The starting design is a 67-residue minibinder against the target, Protein yippee-like. Its second helix lies along several target loops and reaches the neighboring strands, while its first strand, first helix and a connecting loop fill out the interface.

Target sequence: MVRISKPKTFQAYLDDCHRRYSCAHCRAHLANHDDLISKSFQGSQGRAYLFNSVVNVGCGPAEERVLLTGLHAVADIHCENCKTTLGWKYEQAFESSQKYKEKYIIELNHMIKDNGWD

Starting binder sequence: GRILVFLSRAAAERWLAQIKREDPDDEPALEQARLVLERLPDTLRQAVARGYEKVYSSDDKLIYVRR

Predicted complex (target, then binder):
């Protein structure tokens, strides 16, 4: 008899997190609500959330981009499991936004709430 | 080419009003919306300086493109 262990679907799991966000497309875990900085940022496709840290997220190359608040260096970010584009990561930010350096914007339409939300 | 989409001034004002109404304690979002309103002319100048030109304007958004 051969034992078959179930492989992981994605690299990191937030199973003990009270409230988590997951990829709307593939359900990979993306972020703990405790890492949410703002829920009212504006993304390219509507409302976006700003997180201090995320999981299962890959980054593309950093590029200079003109965002709503001016010229910034950002990298597009994607779900590492399904490769869906999620938003961006600030690599360098305009002066009053430089406190968001290394923080992650995920657009709301790419996330679902799937655990601990009441 | 490349496409940039900006909020119009009216849309940015609606965004700020929405934050004040729904999430009045979200200081990062309030700061960003105020910054957008303050800096929209400079941001559009930066886009033009990088070779973009405006091709669309509505009550919601501005679209700039570069070839």
């Amino acid at each position: 008899m051969v034992r078959i262990s179930k492989p992981k679907t994605f690299q990191a799991y937030l199973d003990d997190c009270h409230r988590r966000y997951s990829c709307a497309h593939c359900r990979a875990h993306l972020a703990n609500h405790d890492d949410l900085i703002s829920k009212s940022f504006q993304g390219s496709q509507g409302r976006a959330y700003l997180f201090n840290s995320v999981v299962n997220v890959g980054c593309g190359p950093a590029e200079e981009r003109v965002l709503l608040t001016g010229l910034h260096a950002v990298a597009d970010i994607h779900c590492e499991n399904c490769k869906t584009t999620l938003g961006w990561k600030y690599e360098q930010a305009f002066e009053s936004s430089q406190k968001y350096k290394e923080k992650y914007i995920i657009e709301l339409n790419h996330m679902i709430k799937d655990n601990g939300w009441d | 080419g490349r496409i940039l989409v900006f909020l119009s001034r009216a849309a940015a004002e609606r965004w700020l009003a929405q934050i004040k109404r729904e999430d009045p304690d979200d200081e990062p979002a309030l700061e960003q919306a105020r910054l957008v309103l303050e800096r929209l002319p400079d941001t559009l100048r930066q886009a033009v300086a990088r070779g973009y030109e405006k091709v669309y304007s509505s009550d919601d958004k501005l679209i700039y493109v570069r070839r």

The binder's first strand rests against target Val66 and Leu68, and its first helix and loop meet the target stretch from Ser38 to Gln42. All structures and mutation effects here come from computer predictions, not measurements. Each mutant is built on the best design so far, called the parent.

## Mutant 1: P28A and R39N

In the binder's second helix, Pro28 nestles against target Ile37, Phe41 and Tyr100, while Arg39 grazes target Thr69 and Ser96. What do alanine and asparagine do here?

Prediction: Affinity is computed to be lower, so the parent stays. Ala28 keeps only Phe41, and Asn39 just brushes Thr69. Proline's ring may fill this hydrophobic patch better than a methyl group can.

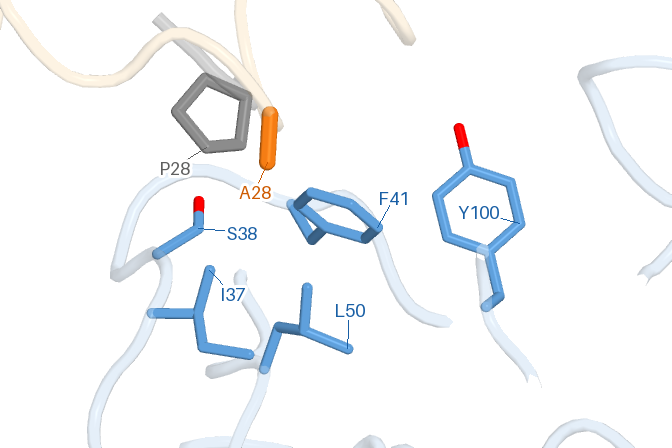
P28A near target Ile37, Phe41 and Tyr100, with the old side chain gray, the new one orange and target residues blue. Here and below, any dashes link polar atoms that lie close in one sampled model; a bond that most other predictions lack is treated as absent in the text.

## Mutant 2: F6L and W15Y

Binder Phe6, on the first strand, contacts target Val66 and Leu68. First-helix Trp15 lies against target Phe41 and Gln42 and hydrogen-bonds to the Ser40 backbone. How do two smaller side chains fare?

Prediction: The pair is superior by the score and becomes the parent. Leu6 retains Leu68, and Tyr15 bonds to the backbones of both Ser40 and Gln42. Binder Gln32 also gains a bond to the Gln42 backbone. These added bonds plausibly outweigh some lost packing, though neither mutation is tested alone.

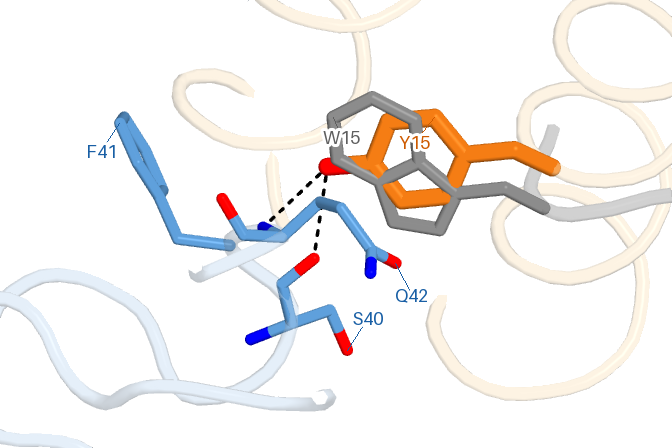
W15Y beside target Ser40, Phe41 and Gln42.

## Mutant 3: I19E and E31Q

Ile19, in the binder's first helix, skims target Ser40. Second-helix Glu31 forms a salt bridge with target Lys99 and a hydrogen bond with Tyr100. What if the first gains a negative charge and the second loses one?

Prediction: Predicted affinity is far lower, and the binder cannot be placed reliably. Losing the charge pair with Lys99 is one possible cause.

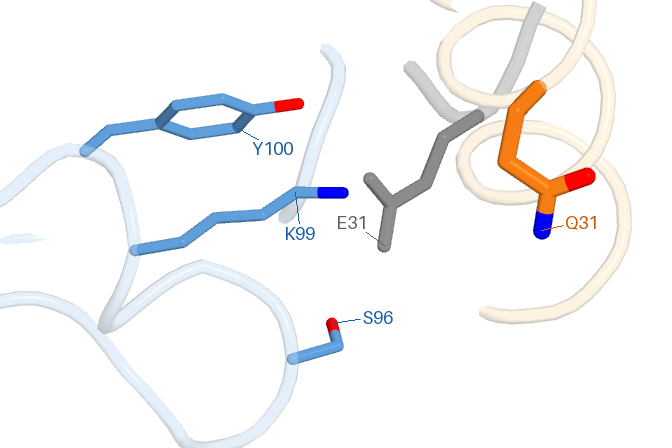
E31Q with target Ser96, Lys99 and Tyr100.

## Mutant 4: R39D and T43H

In the parent's second helix, Arg39 now hydrogen-bonds to the target's Thr69 backbone and leans on Phe94. Binder Thr43 bonds to the backbone of target Gly70. Can aspartate and histidine take their places?

Prediction: The result is a large predicted loss, with no dependable binding geometry. Aspartate lacks arginine's reach and hydrogen-bond donors, and histidine may crowd Gly70.

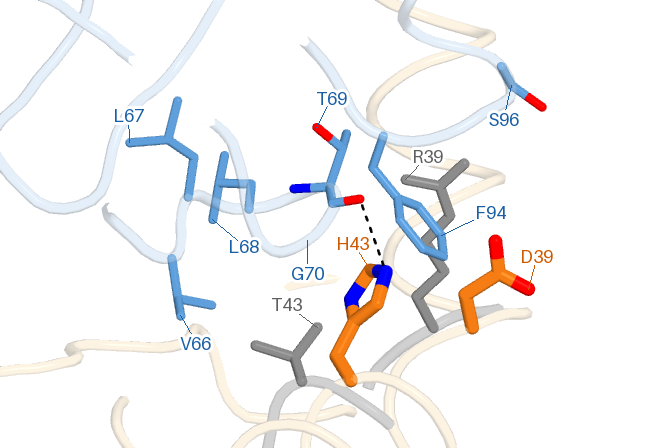
T43H and R39D near target Thr69, Gly70 and Phe94.

## Mutant 5: D23A and R39G

Asp23, in the binder's loop, pairs with target Lys39 and hydrogen-bonds to Ser40. Binder Arg39 holds target Thr69 and Phe94. What happens when both are trimmed back?

Prediction: The change is computed to be unfavorable. Ala23 hardly reaches Ser40, Gly39 makes no lasting contact, and binder Leu7 loses target Leu68. Removing polar links at two separate sites probably accounts for the decline.

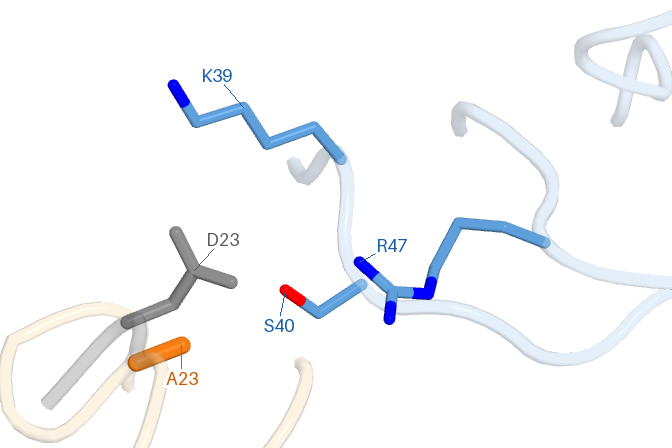
D23A beside target Lys39, Ser40 and Arg47.

## Mutant 6: D23E and L35Q

Binder Asp23 engages target Lys39 and Ser40, while second-helix Leu35 rests on target Thr69 and Ser96. How does a longer acid work alongside a polar replacement for leucine?

Prediction: This mutant is inferior by the score. Glu23 keeps the salt bridge but loses the Ser40 bond, and Gln35 retains only Thr69. Binder Pro28 and Glu31 also lose their contacts with target Tyr100, suggesting a disturbance beyond the mutated sites.

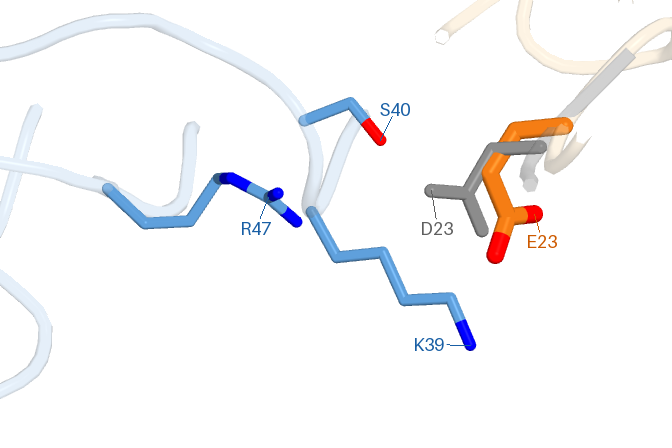
D23E with target Lys39, Ser40 and Arg47.

## Mutant 7: V36Q and R39W

Val36, in the binder's second helix, touches target Leu68, one turn from where Arg39 meets target Thr69 and Phe94. What do glutamine and tryptophan bring?

Prediction: Computed affinity falls sharply, and no trustworthy complex emerges. Glutamine may put a polar group against a greasy leucine, while rigid tryptophan may be unable to reproduce arginine's backbone bond.

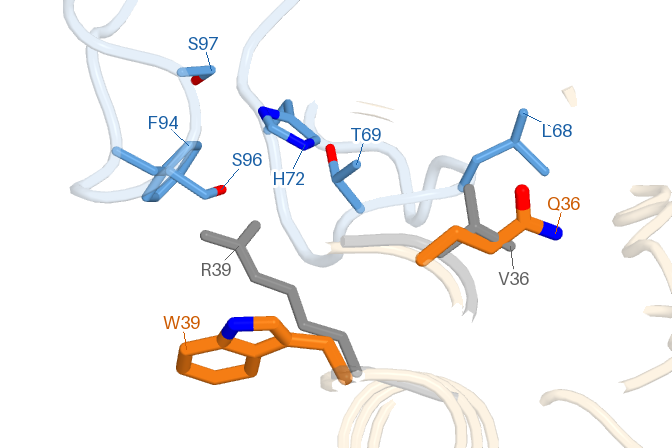
R39W and V36Q near target Leu68, Thr69 and Phe94.

## Mutant 8: L4M and E31Y

On the binder's first strand, Leu4 contacts target Val66. Binder Glu31 links to target Lys99 and Tyr100. How do methionine and tyrosine compare?

Prediction: They are computed to be strongly unfavorable, leaving the binder's position uncertain. Tyrosine, like glutamine before it, cannot form the Lys99 salt bridge, although methionine could share the responsibility.

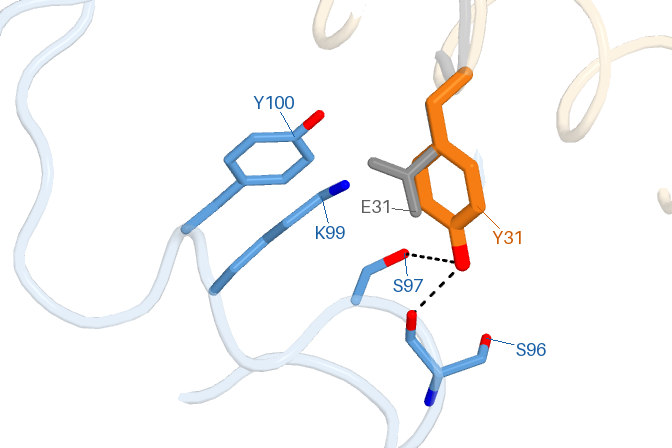
E31Y beside target Ser96, Ser97, Lys99 and Tyr100.

## Mutant 9: Q32M and T43Y

In the binder's second helix, Gln32 touches target Phe41 and bonds to the Gln42 backbone, while Thr43 sits against target Gly70. What follows from methionine and tyrosine at these sites?

Prediction: Modelled affinity is much lower, without a credible docked arrangement. Both replacements tried for Thr43 are bulky rings, so crowding at Gly70 is a reasonable guess. Methionine's own effect is unresolved.

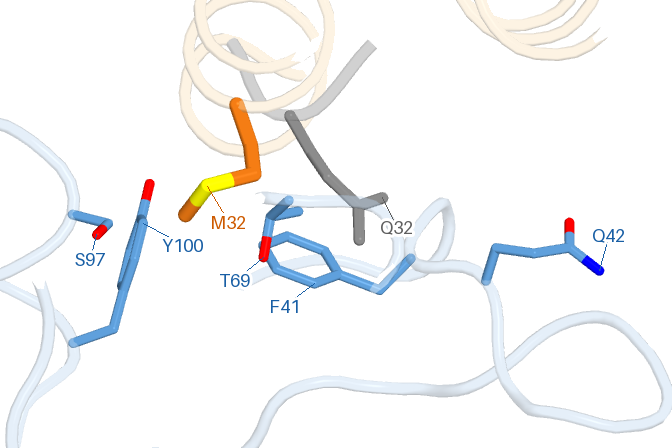
Q32M among target Phe41, Gln42, Thr69 and Tyr100.

## Mutant 10: L35G and R39L

Binder Leu35 lies on target Thr69 and Ser96, and binder Arg39 reaches Thr69 and Phe94. What if they become glycine and leucine?

Prediction: A large predicted loss follows, and the model settles on no clear placement. Glycine removes a packing side chain and may loosen the helix, while leucine's side chain cannot hydrogen-bond to Thr69.

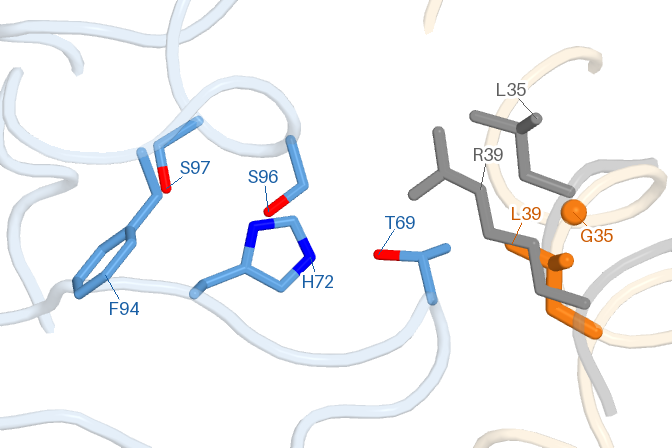
R39L and L35G near target Thr69, Phe94 and Ser96.

## Mutant 11: L6V and R50K

Binder Leu6 touches target Leu68. Late in the second helix, Arg50 forms a salt bridge with target Glu64 and lies along Leu71. Do two conservative mutations matter?

Prediction: The pair is far inferior by the score, with no reliable structure to inspect. Both side chains are shorter, so reach and shape may matter even when hydrophobicity and charge are preserved.

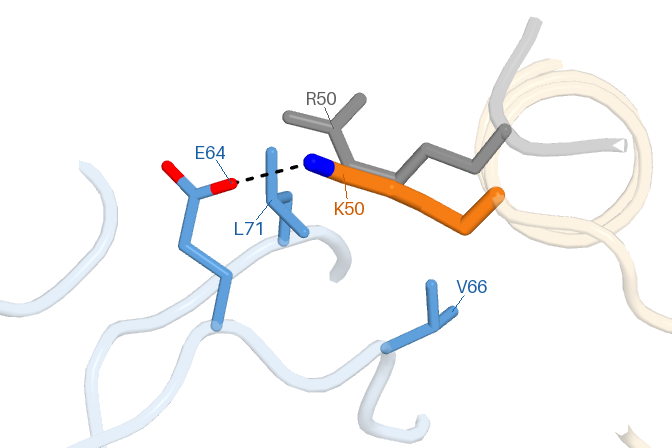
R50K with target Glu64, Val66 and Leu71.

## Mutant 12: Q32F and L44R

Binder Gln32 contacts target Phe41 and the Gln42 backbone, whereas Leu44, on the same helix, has no consistent target partner. What do phenylalanine and arginine change?

Prediction: Predicted affinity is higher, and both mutations join the parent. Phe32 gives up the backbone bond but fits against target Phe41, Gln42 and Thr69, and binder Val36 picks up Thr69. A ring bridging two target loops is a likely explanation. Arg44 stays off the interface, but an indirect contribution is possible.

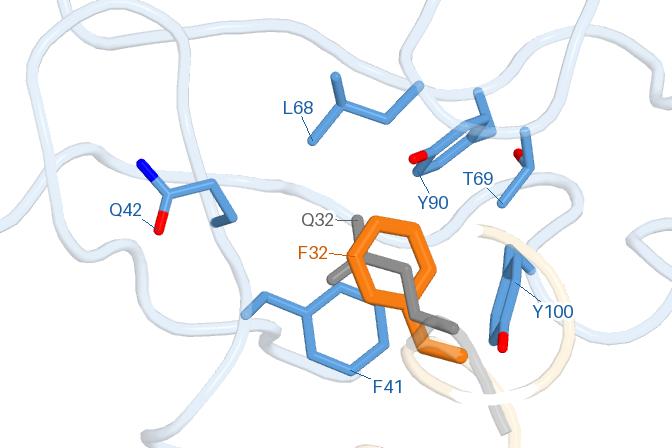
Q32F among target Phe41, Gln42, Leu68 and Thr69.

## Mutant 13: A29G and E53R

Ala29, early in the binder's second helix, sits against target Ser40. Glu53, on its second strand, makes no stable target contact. What comes of removing a methyl group and reversing a charge?

Prediction: The combination is computed to be favorable and is carried forward. Gly29 only brushes the target, but binder Ile19 now packs against Ser40, and binder Asp26 bonds to that serine as Asp23 lets go. Binder Phe32 adds target Phe94. Glycine may let its neighbors settle closer, though the charge reversal could also contribute.

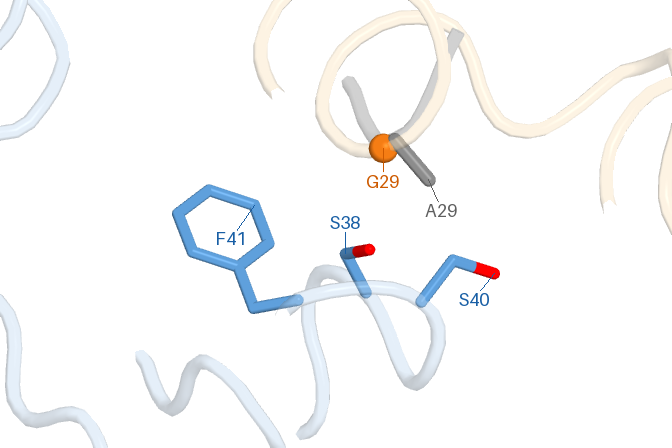
A29G beside target Ser38, Ser40 and Phe41.

## Mutant 14: I19Q and V36G

Binder Ile19 now rests on target Ser40, and binder Val36 on target Leu68 and Thr69. How do glutamine and glycine perform there?

Prediction: Expected affinity drops steeply, and the binding mode becomes uncertain. Both mutants that replace Val36 fare badly, hinting that target Leu68 needs a nonpolar partner here.

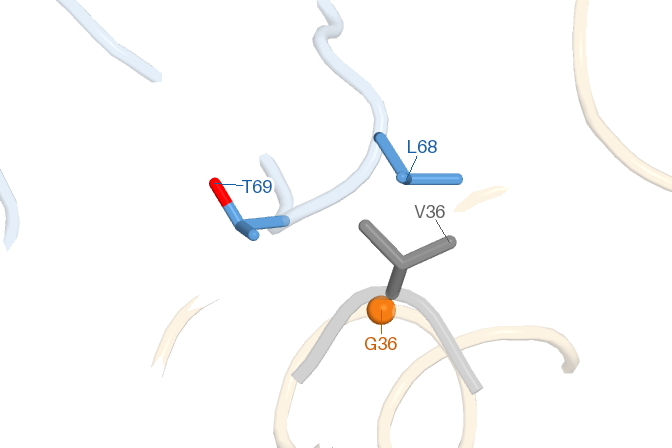
V36G with target Leu68 and Thr69.

## Mutant 15: L35R and R50L

In this parent, Leu35 contacts target Phe94 and Glu95, while Arg50 meets target Glu64 and Leu71. What if the binder's leucine and arginine trade places?

Prediction: The swap brings a predicted loss. Arg35 touches target Thr69 and bonds to Ser96, while Leu50 only grazes target Val66 and Leu71. The Glu64 salt bridge disappears, as does one that the parent makes between Arg39 and target Glu95, which likely outweighs the new bond.

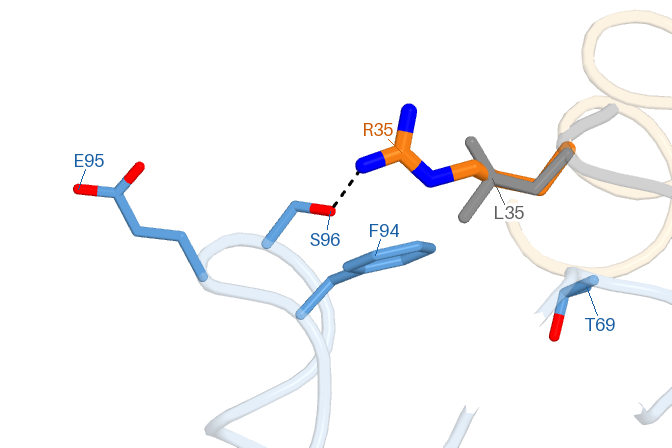
L35R near target Thr69, Phe94, Glu95 and Ser96.

## Mutant 16: F32I and L35D

Binder Phe32 spans target Phe41, Gln42, Thr69 and Phe94, and binder Leu35 covers target Phe94 and Glu95. How do isoleucine and aspartate suit this patch?

Prediction: Computed affinity is far lower, so the parent stands. Ile32 touches only target Phe41 and Tyr100. Asp35 gains a salt bridge with target Lys99 and a bond to Tyr100, but these apparently cannot make up for lost contacts, including the packing against Phe94.

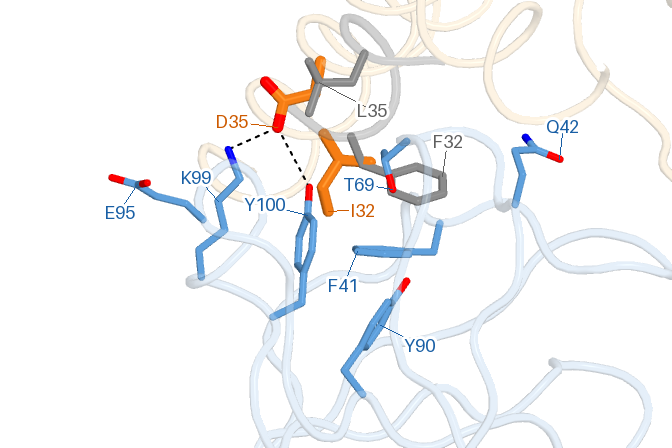
F32I and L35D among target Phe41, Gln42, Thr69, Lys99 and Tyr100.

## What this target wants

The best design is mutant 13, which carries F6L, W15Y, A29G, Q32F, L44R and E53R. Its predicted affinity is far higher than the starting design's, and its interface is modelled with confidence.

Final binder sequence: GRILVLLSRAAAERYLAQIKREDPDDEPGLEFARLVLERLPDTRRQAVARGYRKVYSSDDKLIYVRR

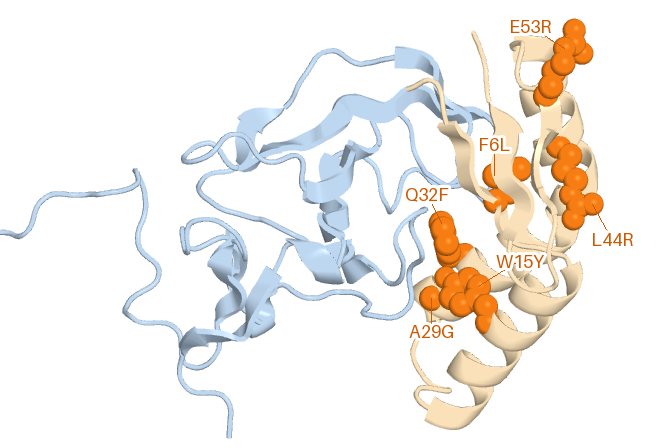
The final complex, with the target pale blue, the binder pale orange and side chains that differ from the start as orange spheres.

The predictions favor a hydrophobic center. An aromatic ring at binder position 32 spans target Phe41, Thr69 and Phe94, supported by binder Pro28, Leu35 and Val36. Leucines at binder positions 4, 6 and 7 cover target Val66 and Leu68.

Around that center, they favor hydrogen bonds to the target's backbone: binder Tyr15 to Ser40 and Gln42, Arg39 to Thr69, Thr43 to Gly70, and the untested Gln46 to Leu71. Near target Ser40, the best design combines a tiny Gly29 with Ile19 and Asp26. Binder Glu31, Arg39 and Arg50 supply opposite charges for target Lys99, Glu95 and Glu64, respectively.

The predictions disfavor bulky rings at binder position 43, polar residues or glycine at 35 and 36, polar residues at 19, loss of the acid at 31, and replacement of Asp23, Pro28, Arg39 or Arg50. Because every mutation comes paired with another, each of these single-position preferences remains an inference.